# Shaping a minibinder for a Listeria DUF3578 domain-containing protein

The target is a DUF3578 domain-containing protein from Listeria.

Target sequence: MEGFILKNVTKEIHKEFKREVLNKEVDFFNGIIKKWGYDSENNGSKQSEFIIPLVKGKTLPYLEVRIYPLVEYVNVVIDYYPDKSTRIIPLQRSNSALAGLKIISEHLVMANKLKDEKKIDNYFKDVNHKVRDDHN

Starting binder sequence: MFSSEKVIKIIRRIKSKLDELKEPYRKAESIEELFKLKKKAEKLFDAAIELIEKAEDIDDKEIQELLKSALREVFKFIMSIYRKMEKLML

Here is the predicted structure of the unmutated complex.
């Protein structure tokens, strides 16, 4: 049996540390979104999904926001759903809960400023276009 | 490869660097300040992990406990940063 080989012991500590830090980052993200007034659609999962309506009194259009822990960082995914017949329009991805929250906040501020469904649609299609150009 | 003496010296330096973050942590009043401190603390954790990789042949329980203590201290500091960020968002 391998005894107190330092490498083996610290490999488990490193794994535990990474897991706990990432879970806390997900908890932080979820807590802020819930404080903004949006409920999670996941039942106790470490992966969370939030539906954020963009127009007062309507279920569409909306943002879908997801966060899940990967091995070394979290993944925040932001998608725009304009209507029932339209496919998902991908927006930003982020490897930081804080950066992801800032992007989502900026989008919610812009949607609230615009108010109009067509203006909101144009805005997010422009965001998608810019995201695609950065990946060209 | 590092000697036991060098490993202990590096662990003490990591703990000293962590201690230097405590006053900025106490004074921090913004999420951005706290995020910067979190990044610095994460670098200290990575340094401890790198030390372990370079000291892989050391079979000394006292050194292993000293390193585990340093890792736990860094971890607890990062958790306190998250708790303070949560309070600022409330």
């Amino acid at each position: 049996m391998e005894g107190f080989i330092l490498k083996n012991v610290t490999k488990e500590i490193h794994k535990e540390f990474k897991r706990e830090v990432l879970n806390k980052e997900v908890d932080f993200f979820n807590g802020i979104i819930k404080k903004w007034g949006y409920d999670s659609e996941n039942n106790g999962s470490k992966q969370s999904e939030f539906i954020i309506p963009l127009v007062k009194g309507k279920t569409l259009p909306y943002l879908e926001v997801r966060i899940y822990p990967l091995v070394e960082y979290v993944n925040v995914v932001i998608d725009y759903y304009p209507d029932k017949s339209t496919r998902i329009i991908p927006l930003q991805r982020s490897n930081s809960a804080l950066a992801g929250l800032k992007i989502i906040s900026e989008h919610l501020v812009m949607a609230n400023k615009l108010k109009d469904e067509k203006k909101i649609d144009n805005y997010f299609k422009d965001v998608n276009h810019k995201v695609r150009d950065d990946h060209n | 490869m590092f000697s036991s003496e060098k490993v202990i010296k590096i662990i003490r330096r990591i703990k000293s660097k962590l201690d230097e973050l405590k006053e900025p942590y106490r004074k921090a009043e913004s999420i951005e300040e706290l995020f910067k401190l979190k990044k610095k603390a994460e670098k200290l954790f990575d340094a401890a992990i790198e030390l372990i990789e370079k000291a892989e042949d050391i079979d000394d329980k006292e050194i292993q406990e000293l390193l585990k203590s340093a890792l736990r201290e860094v971890f607890k500091f990062i958790m306190s940063i998250y708790r303070k960020m949560e309070k600022l968002m409330l």

All structures and binding outcomes here are computational predictions, and none comes from an assay.

## The binder's C-terminus and aromatic contacts

The starting design is the incumbent, the best design so far, on which the first mutant is built: Glu86→His/Leu90→Asn. Binder Glu86 has no stable contact with the target, and Leu90 only grazes target Lys35. Binding under these mutations is predicted to be preserved, and the incumbent stays. His86 finds no partner and Asn90 grazes the same lysine, suggesting that neither position contributes much in this design.

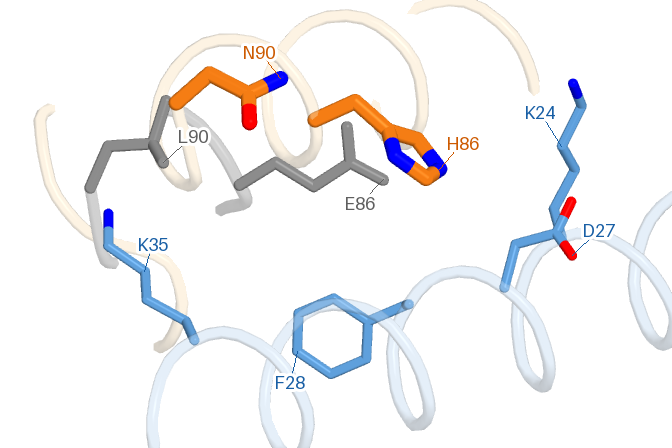
Glu86→His/Leu90→Asn, with old side chains in gray, new ones in orange, and target Lys24, Asp27, Phe28 and Lys35 in blue. Only one of the repeated predictions is pictured each time, with dashes for its possible hydrogen bonds; some don't hold up in repeat predictions, and the text doesn't count them.

Phe45→Lys/Leu71→Gln replaces a ring that rests on target His14 and Phe17 and a leucine that brushes target Ile13. With the incumbent as reference, predicted affinity decreases, and the mutant is dropped. It cannot be placed reliably on the target. Burying polar groups against a largely nonpolar patch is a likely cost, though either mutation could be responsible.

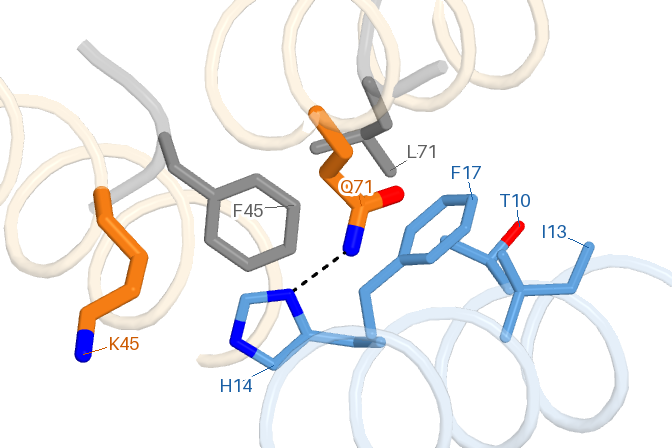
Phe45→Lys/Leu71→Gln beside target Thr10, Ile13, His14 and Phe17.

Phe45→Leu/Phe75→Met/Tyr82→Arg changes three aromatic residues. Binder Phe45 meets target His14 and Phe17, Phe75 covers target Phe17, Glu20 and Val21, and Tyr82 lies against target Lys24, Glu25 and Phe28. Modelled binding deteriorates versus the incumbent, which is retained. No dependable binding geometry emerges, perhaps because the replacements lack the broad, rigid surfaces of the rings.

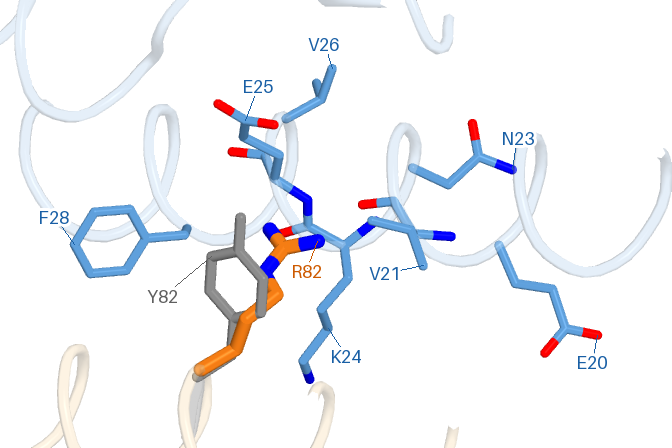
Tyr82→Arg, superimposed on the earlier design's pose, near target Val21, Lys24, Glu25 and Phe28.

Phe45→Leu/Asp46→Glu/Tyr82→Lys alters two of the same rings, along with an aspartate at the fringe of target Lys18. Predicted binding is down against the incumbent, and the mutant is discarded. Its position on the target is again uncertain. Phe75 is intact here, so that ring apparently cannot make up for these changes.

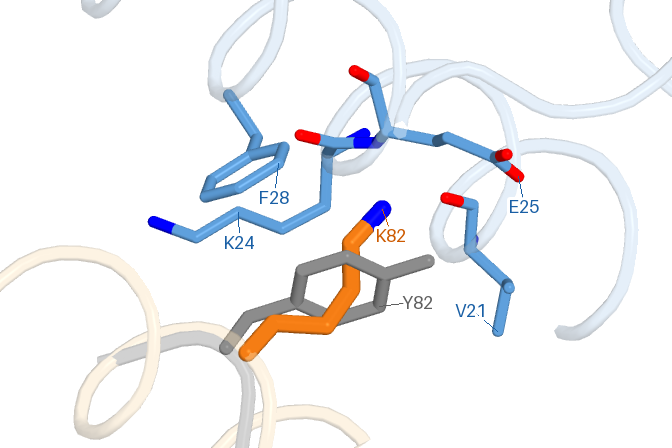
Tyr82→Lys, superimposed on the earlier design's pose, with target Val21, Lys24, Glu25 and Phe28.

## Along the binder's third helix

In Ile63→Val/Lys68→Ile, the original isoleucine has no lasting target contact, and the lysine skims target Val9 and Ile13. Computed binding stays put, as does the incumbent. Val63 remains unengaged, while Ile68 settles against target Leu6 and Ile13. The nonpolar pairing is chemically reasonable but brings no evident benefit.

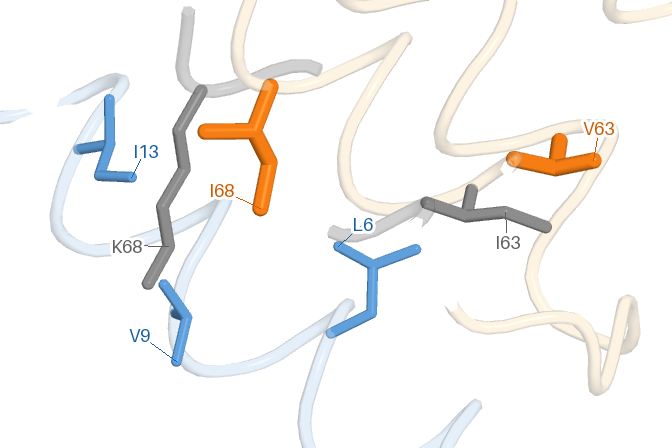
Ile63→Val/Lys68→Ile with target Leu6, Val9 and Ile13.

Ile58→Val/Leu71→Ile changes a loop residue in faint contact with target Leu6 and a helix residue in faint contact with target Ile13. Binding is predicted to be preserved, and neither mutation is kept. Val58 loses its contact, whereas Ile71 leans on target Phe17. These conservative exchanges may offset each other or simply matter little.

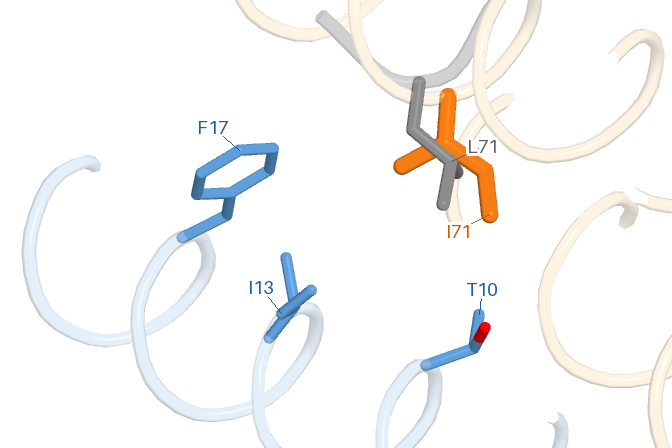
Leu71→Ile near target Thr10, Ile13 and Phe17.

Tyr82→Gly/Met85→Leu replaces two residues that touch target Phe28, with the tyrosine also spanning target Lys24 and Glu25. Expected affinity decreases relative to the incumbent, which stands. The mutant yields no trustworthy complex. Glycine removes the side chain and tends to destabilize helices, making it the likelier cause, although Leu85 is not tested separately.

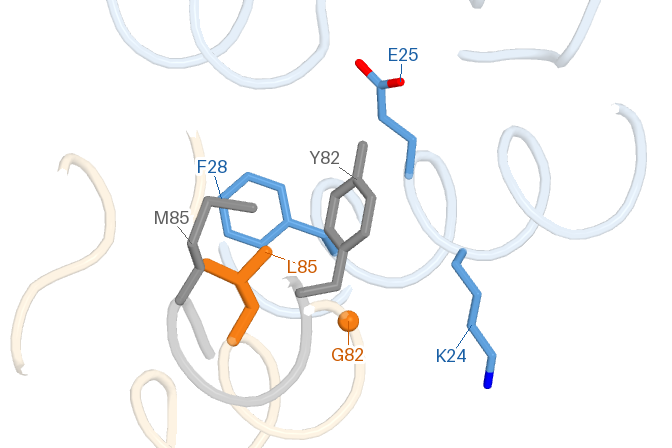
Tyr82→Gly/Met85→Leu opposite target Lys24, Glu25 and Phe28.

Next comes Glu86→Asp/Met89→Leu/Leu90→Phe. Binder Glu86 is unengaged, Leu90 grazes target Lys35, and Met89 contacts target Phe28 and Ile32 while making a backbone hydrogen bond to that lysine. Predicted binding holds steady, leaving the incumbent in place. Each new residue behaves like its predecessor, which suggests that this end of the helix tolerates varied side chains.

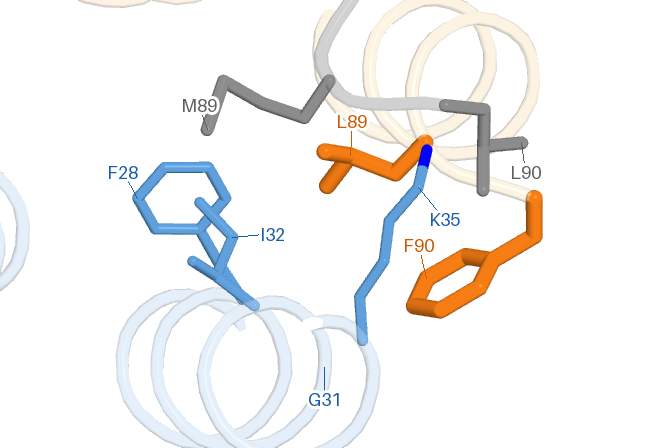
Met89→Leu/Leu90→Phe beside target Phe28, Gly31, Ile32 and Lys35.

Glu42→Ile/Phe75→Arg/Met89→Ala spans the second and third helices. Binder Glu42 has no regular partner, Phe75 covers target Phe17, Glu20 and Val21, and Met89 meets target Phe28, Ile32 and Lys35. Predicted binding is sharply up, and this mutant becomes the incumbent.

Arg75 still lies against target Phe17 and adds a salt bridge to target Glu20. Arginine plausibly suits this spot because its hydrocarbon stem can meet a ring while its charged tip reaches an acid. Ile42 lightly touches target Phe17 and Val21, and Ala89 keeps both the backbone hydrogen bond and the contact with target Ile32. Elsewhere, binder Asp46 gains a hydrogen bond to target His14, Ile49 reaches target Thr10, and Ala55 forms a backbone hydrogen bond to target Lys7, which loses its salt bridge with binder Glu56. The gain cannot be assigned to any one mutation.

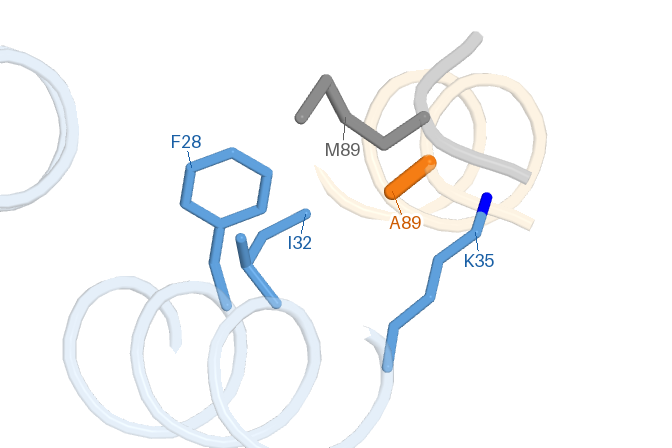
Met89→Ala with target Phe28, Ile32 and Lys35.

Glu56→Val/Tyr82→Phe changes a loop glutamate that now only brushes target Lys7 and a tyrosine resting on target Lys24 and Glu25. Modelled binding stays put, and the pair is not carried forward. Val56 meets target Gly3, and Phe82 adds target Val21 to its contacts. Meanwhile, binder Ile52 and Ala55 release target Lys7, and Gln64 loses a hydrogen bond to the backbone of target Gly3. Gains and losses may cancel.

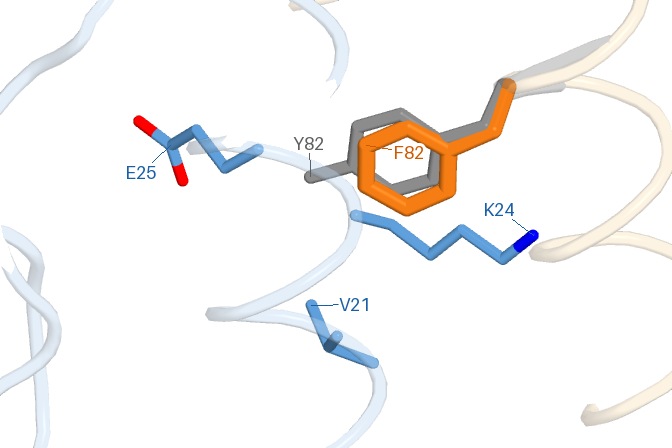
Tyr82→Phe against target Val21, Lys24 and Glu25.

## The edges of the interface

In Glu32→Asp/Lys36→Ala/Ile78→Val, the original glutamate lies against target Lys102 and forms a salt bridge with it, the lysine has no stable partner, and the isoleucine touches target Phe17. Binding under these mutations is predicted to be improved, making this the incumbent. Asp32 keeps the salt bridge and Val78 the ring contact. Binder Ile42 closes on target Phe17, Leu90 reaches target Gly31, Ala89 trades target Ile32 for Phe28, and Ile49 leaves target Thr10. The three shorter side chains may together let the helices seat more comfortably.

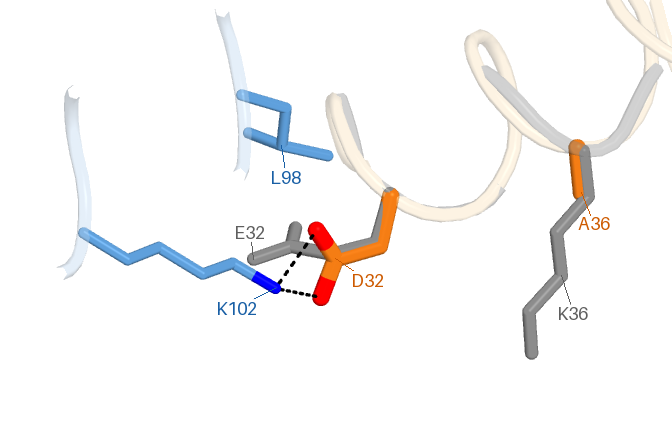
Glu32→Asp/Lys36→Ala near target Leu98 and Lys102.

Ala55→Ser/Leu90→Asn involves two loop residues: the alanine makes a backbone hydrogen bond to target Lys7, and the leucine now covers target Gly31, Ile32 and Lys35. Predicted affinity is maintained, and the incumbent is unchanged. Ser55 keeps the hydrogen bond, but Asn90 merely skims target Lys35, and Ala89 parts from target Phe28. This terminal packing therefore seems dispensable.

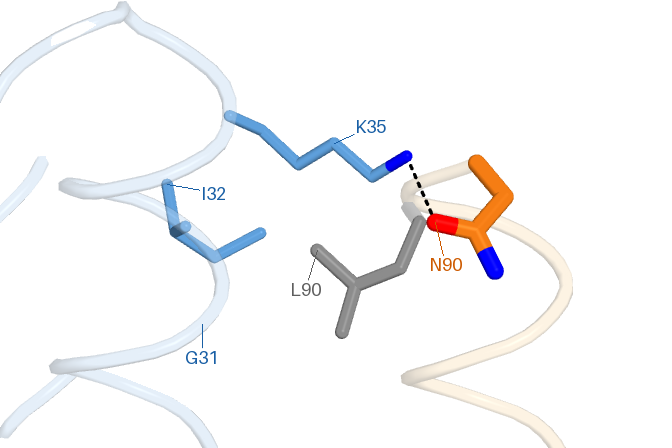
Leu90→Asn beside target Gly31, Ile32 and Lys35.

Glu56→Phe/Met85→Arg replaces the glutamate that brushes target Lys7 and the methionine that rests on target Phe28. Computed binding deteriorates severely versus the incumbent, and the mutant is rejected. Yet Phe56 contacts target Gly3, Phe4 and Lys7, Gln64 reaches target Leu6, and Arg85 retains target Phe28 while forming a salt bridge to target Glu25. Against this, binder Asp46 loses a salt bridge with target Lys18, and Ile52 and Ala55 release target Lys7. The contacts do not readily explain so large a decline, though the bulkier residues may disturb the overall fit.

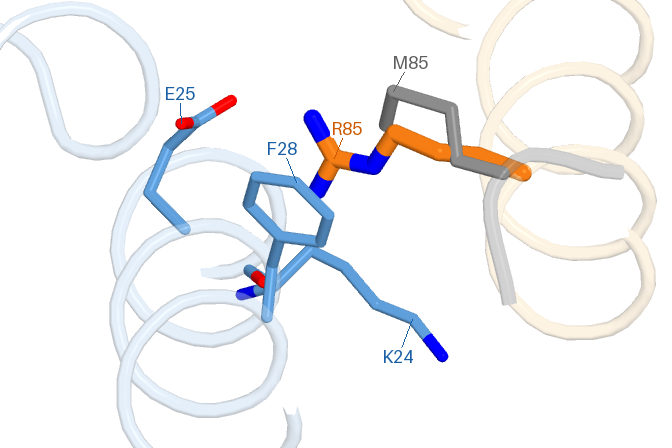
Met85→Arg with target Lys24, Glu25 and Phe28.

The next mutant is Glu53→Tyr/Met79→Thr/Ala89→Gly. Binder Glu53 touches target Thr10, Met79 spans target Glu20 and Lys24, and Ala89 contacts target Phe28 and hydrogen-bonds to target Lys35. Predicted binding is down, so the incumbent remains. Tyr53 keeps target Thr10, joined by binder Ile49, but Thr79 scarcely reaches target Lys24. Gly89 loses its packing and hydrogen bond, and neighbouring Leu90 withdraws from target Gly31 and Lys35. Threonine and glycine both form helices less readily than the residues they replace, so a looser third helix is a plausible cause.

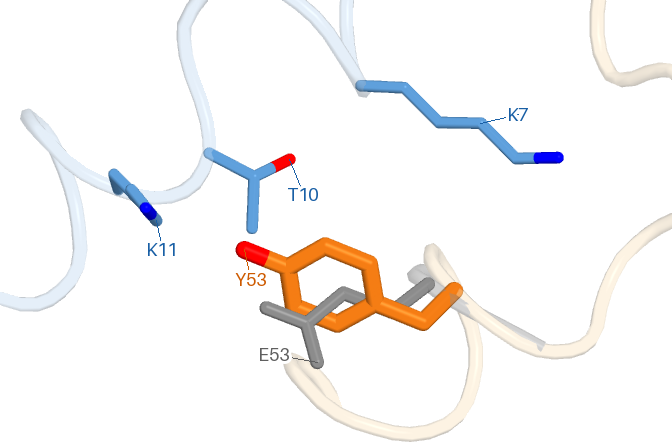
Glu53→Tyr near target Lys7, Thr10 and Lys11.

## Around target Glu25 and along its helix

Lys38→Leu/Ile49→Val/Ala55→Pro alters residues that supply, respectively, a salt bridge to target Glu25, packing against target His14 and a backbone hydrogen bond to target Lys7. Modelled binding goes down steeply, and the mutant is set aside. Leu38 has no stable contact, Val49 still meets target His14, and Pro55 touches target Leu6 and Lys7 without the hydrogen bond. Packing also shifts at both ends of the interface. Since that hydrogen bond disappears without net cost in Glu56→Val/Tyr82→Phe, the lost salt bridge and proline's rigidity are stronger suspects.

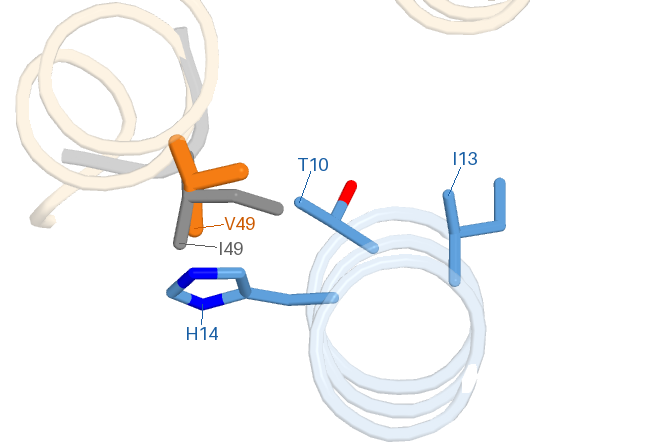
Ile49→Val with target Thr10, Ile13 and His14.

In Tyr82→Phe/Glu86→Asn, the tyrosine starts against target Val21, Lys24 and Glu25, and the glutamate has no steady partner. Binding is predicted to be improved, and the mutant takes over as incumbent. Phe82 keeps the same contacts, while Asn86 just reaches target Phe28. Removing a hydroxyl may ease burial of the ring, and removing a negative charge may reduce repulsion from nearby target acids. Both ideas are tentative, because earlier mutants containing Phe82 or His86 show no predicted gain.

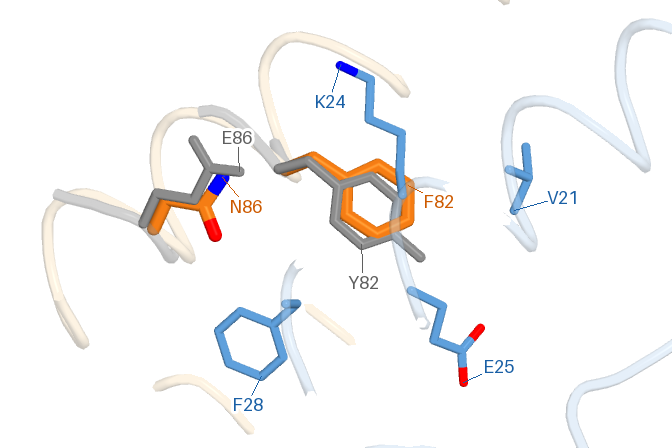
Tyr82→Phe/Glu86→Asn opposite target Val21, Lys24, Glu25 and Phe28.

Lys38→Trp/Leu71→Tyr/Leu90→Ser replaces the lysine paired with target Glu25, a leucine brushing target Ile13, and the leucine covering target Gly31, Ile32 and Lys35. Predicted affinity decreases greatly, and the incumbent is kept. No reliable arrangement of the complex emerges. Position 90 accepts a polar residue in other mutants, so the missing salt bridge or crowding by the two new rings is the likelier explanation.

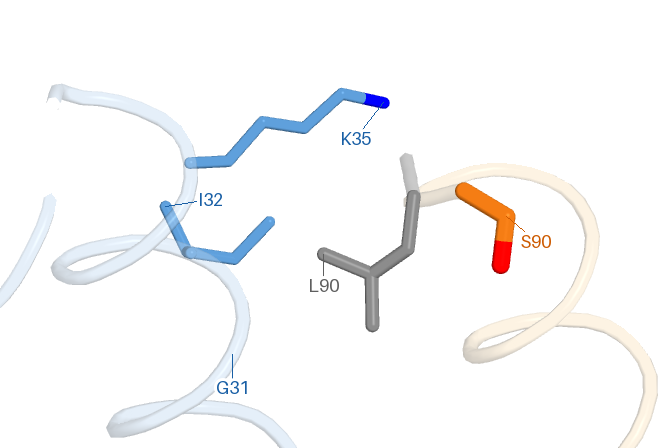
Leu90→Ser beside target Gly31, Ile32 and Lys35.

## The whole interface

The best design carries Glu32→Asp/Lys36→Ala/Glu42→Ile/Phe75→Arg/Ile78→Val/Tyr82→Phe/Glu86→Asn/Met89→Ala. It is predicted to bind far better than the starting design, and its interface is modelled with confidence.

Final binder sequence: MFSSEKVIKIIRRIKSKLDELKEPYRKAESIDELFALKKKAIKLFDAAIELIEKAEDIDDKEIQELLKSALREVRKFVMSIFRKMNKLAL

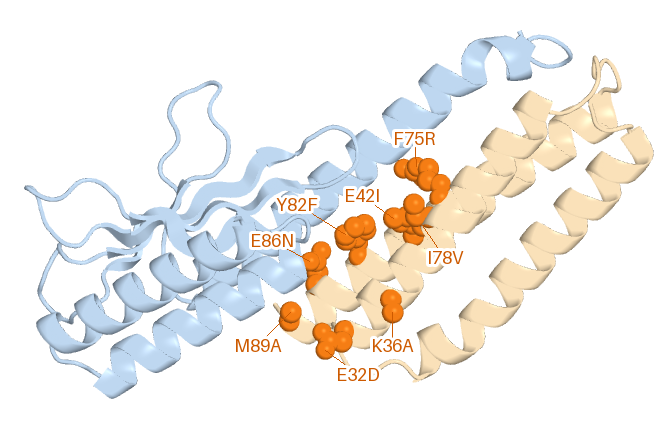
The final complex, with the target in pale blue, the binder in pale orange, and side chains that differ from the start as orange spheres.

The predictions favor a binder that lays nonpolar side chains along the target's helical face. Binder Phe45, Ile42, Ile49 and Val78 gather around target His14 and Phe17, and a ring at position 82 covers target Val21, Lys24 and Glu25, with Met79 alongside. At one end, binder Ile52 and Leu67 meet target Leu6. At the other, binder Ile31, Phe35 and Met85 cover the patch formed by target Phe28 and Leu98.

They also favor complementary polar groups around that strip: arginine at binder position 75 for target Glu20, lysine at 38 for target Glu25, an acid at 32 for target Lys102, and aspartate at 46 for target His14. Alanine suffices for the backbone hydrogen bonds at binder positions 55 and 89, while 86 and 90 tolerate variety.

The changes to avoid, all inferred from combined mutations, are removing the binder's rings at 45 and 82, replacing its Lys38, putting glycine in its third helix or proline at 55, and pairing phenylalanine at 56 with arginine at 85. Added contacts alone do not ensure better predicted binding, so each must be weighed against what it displaces.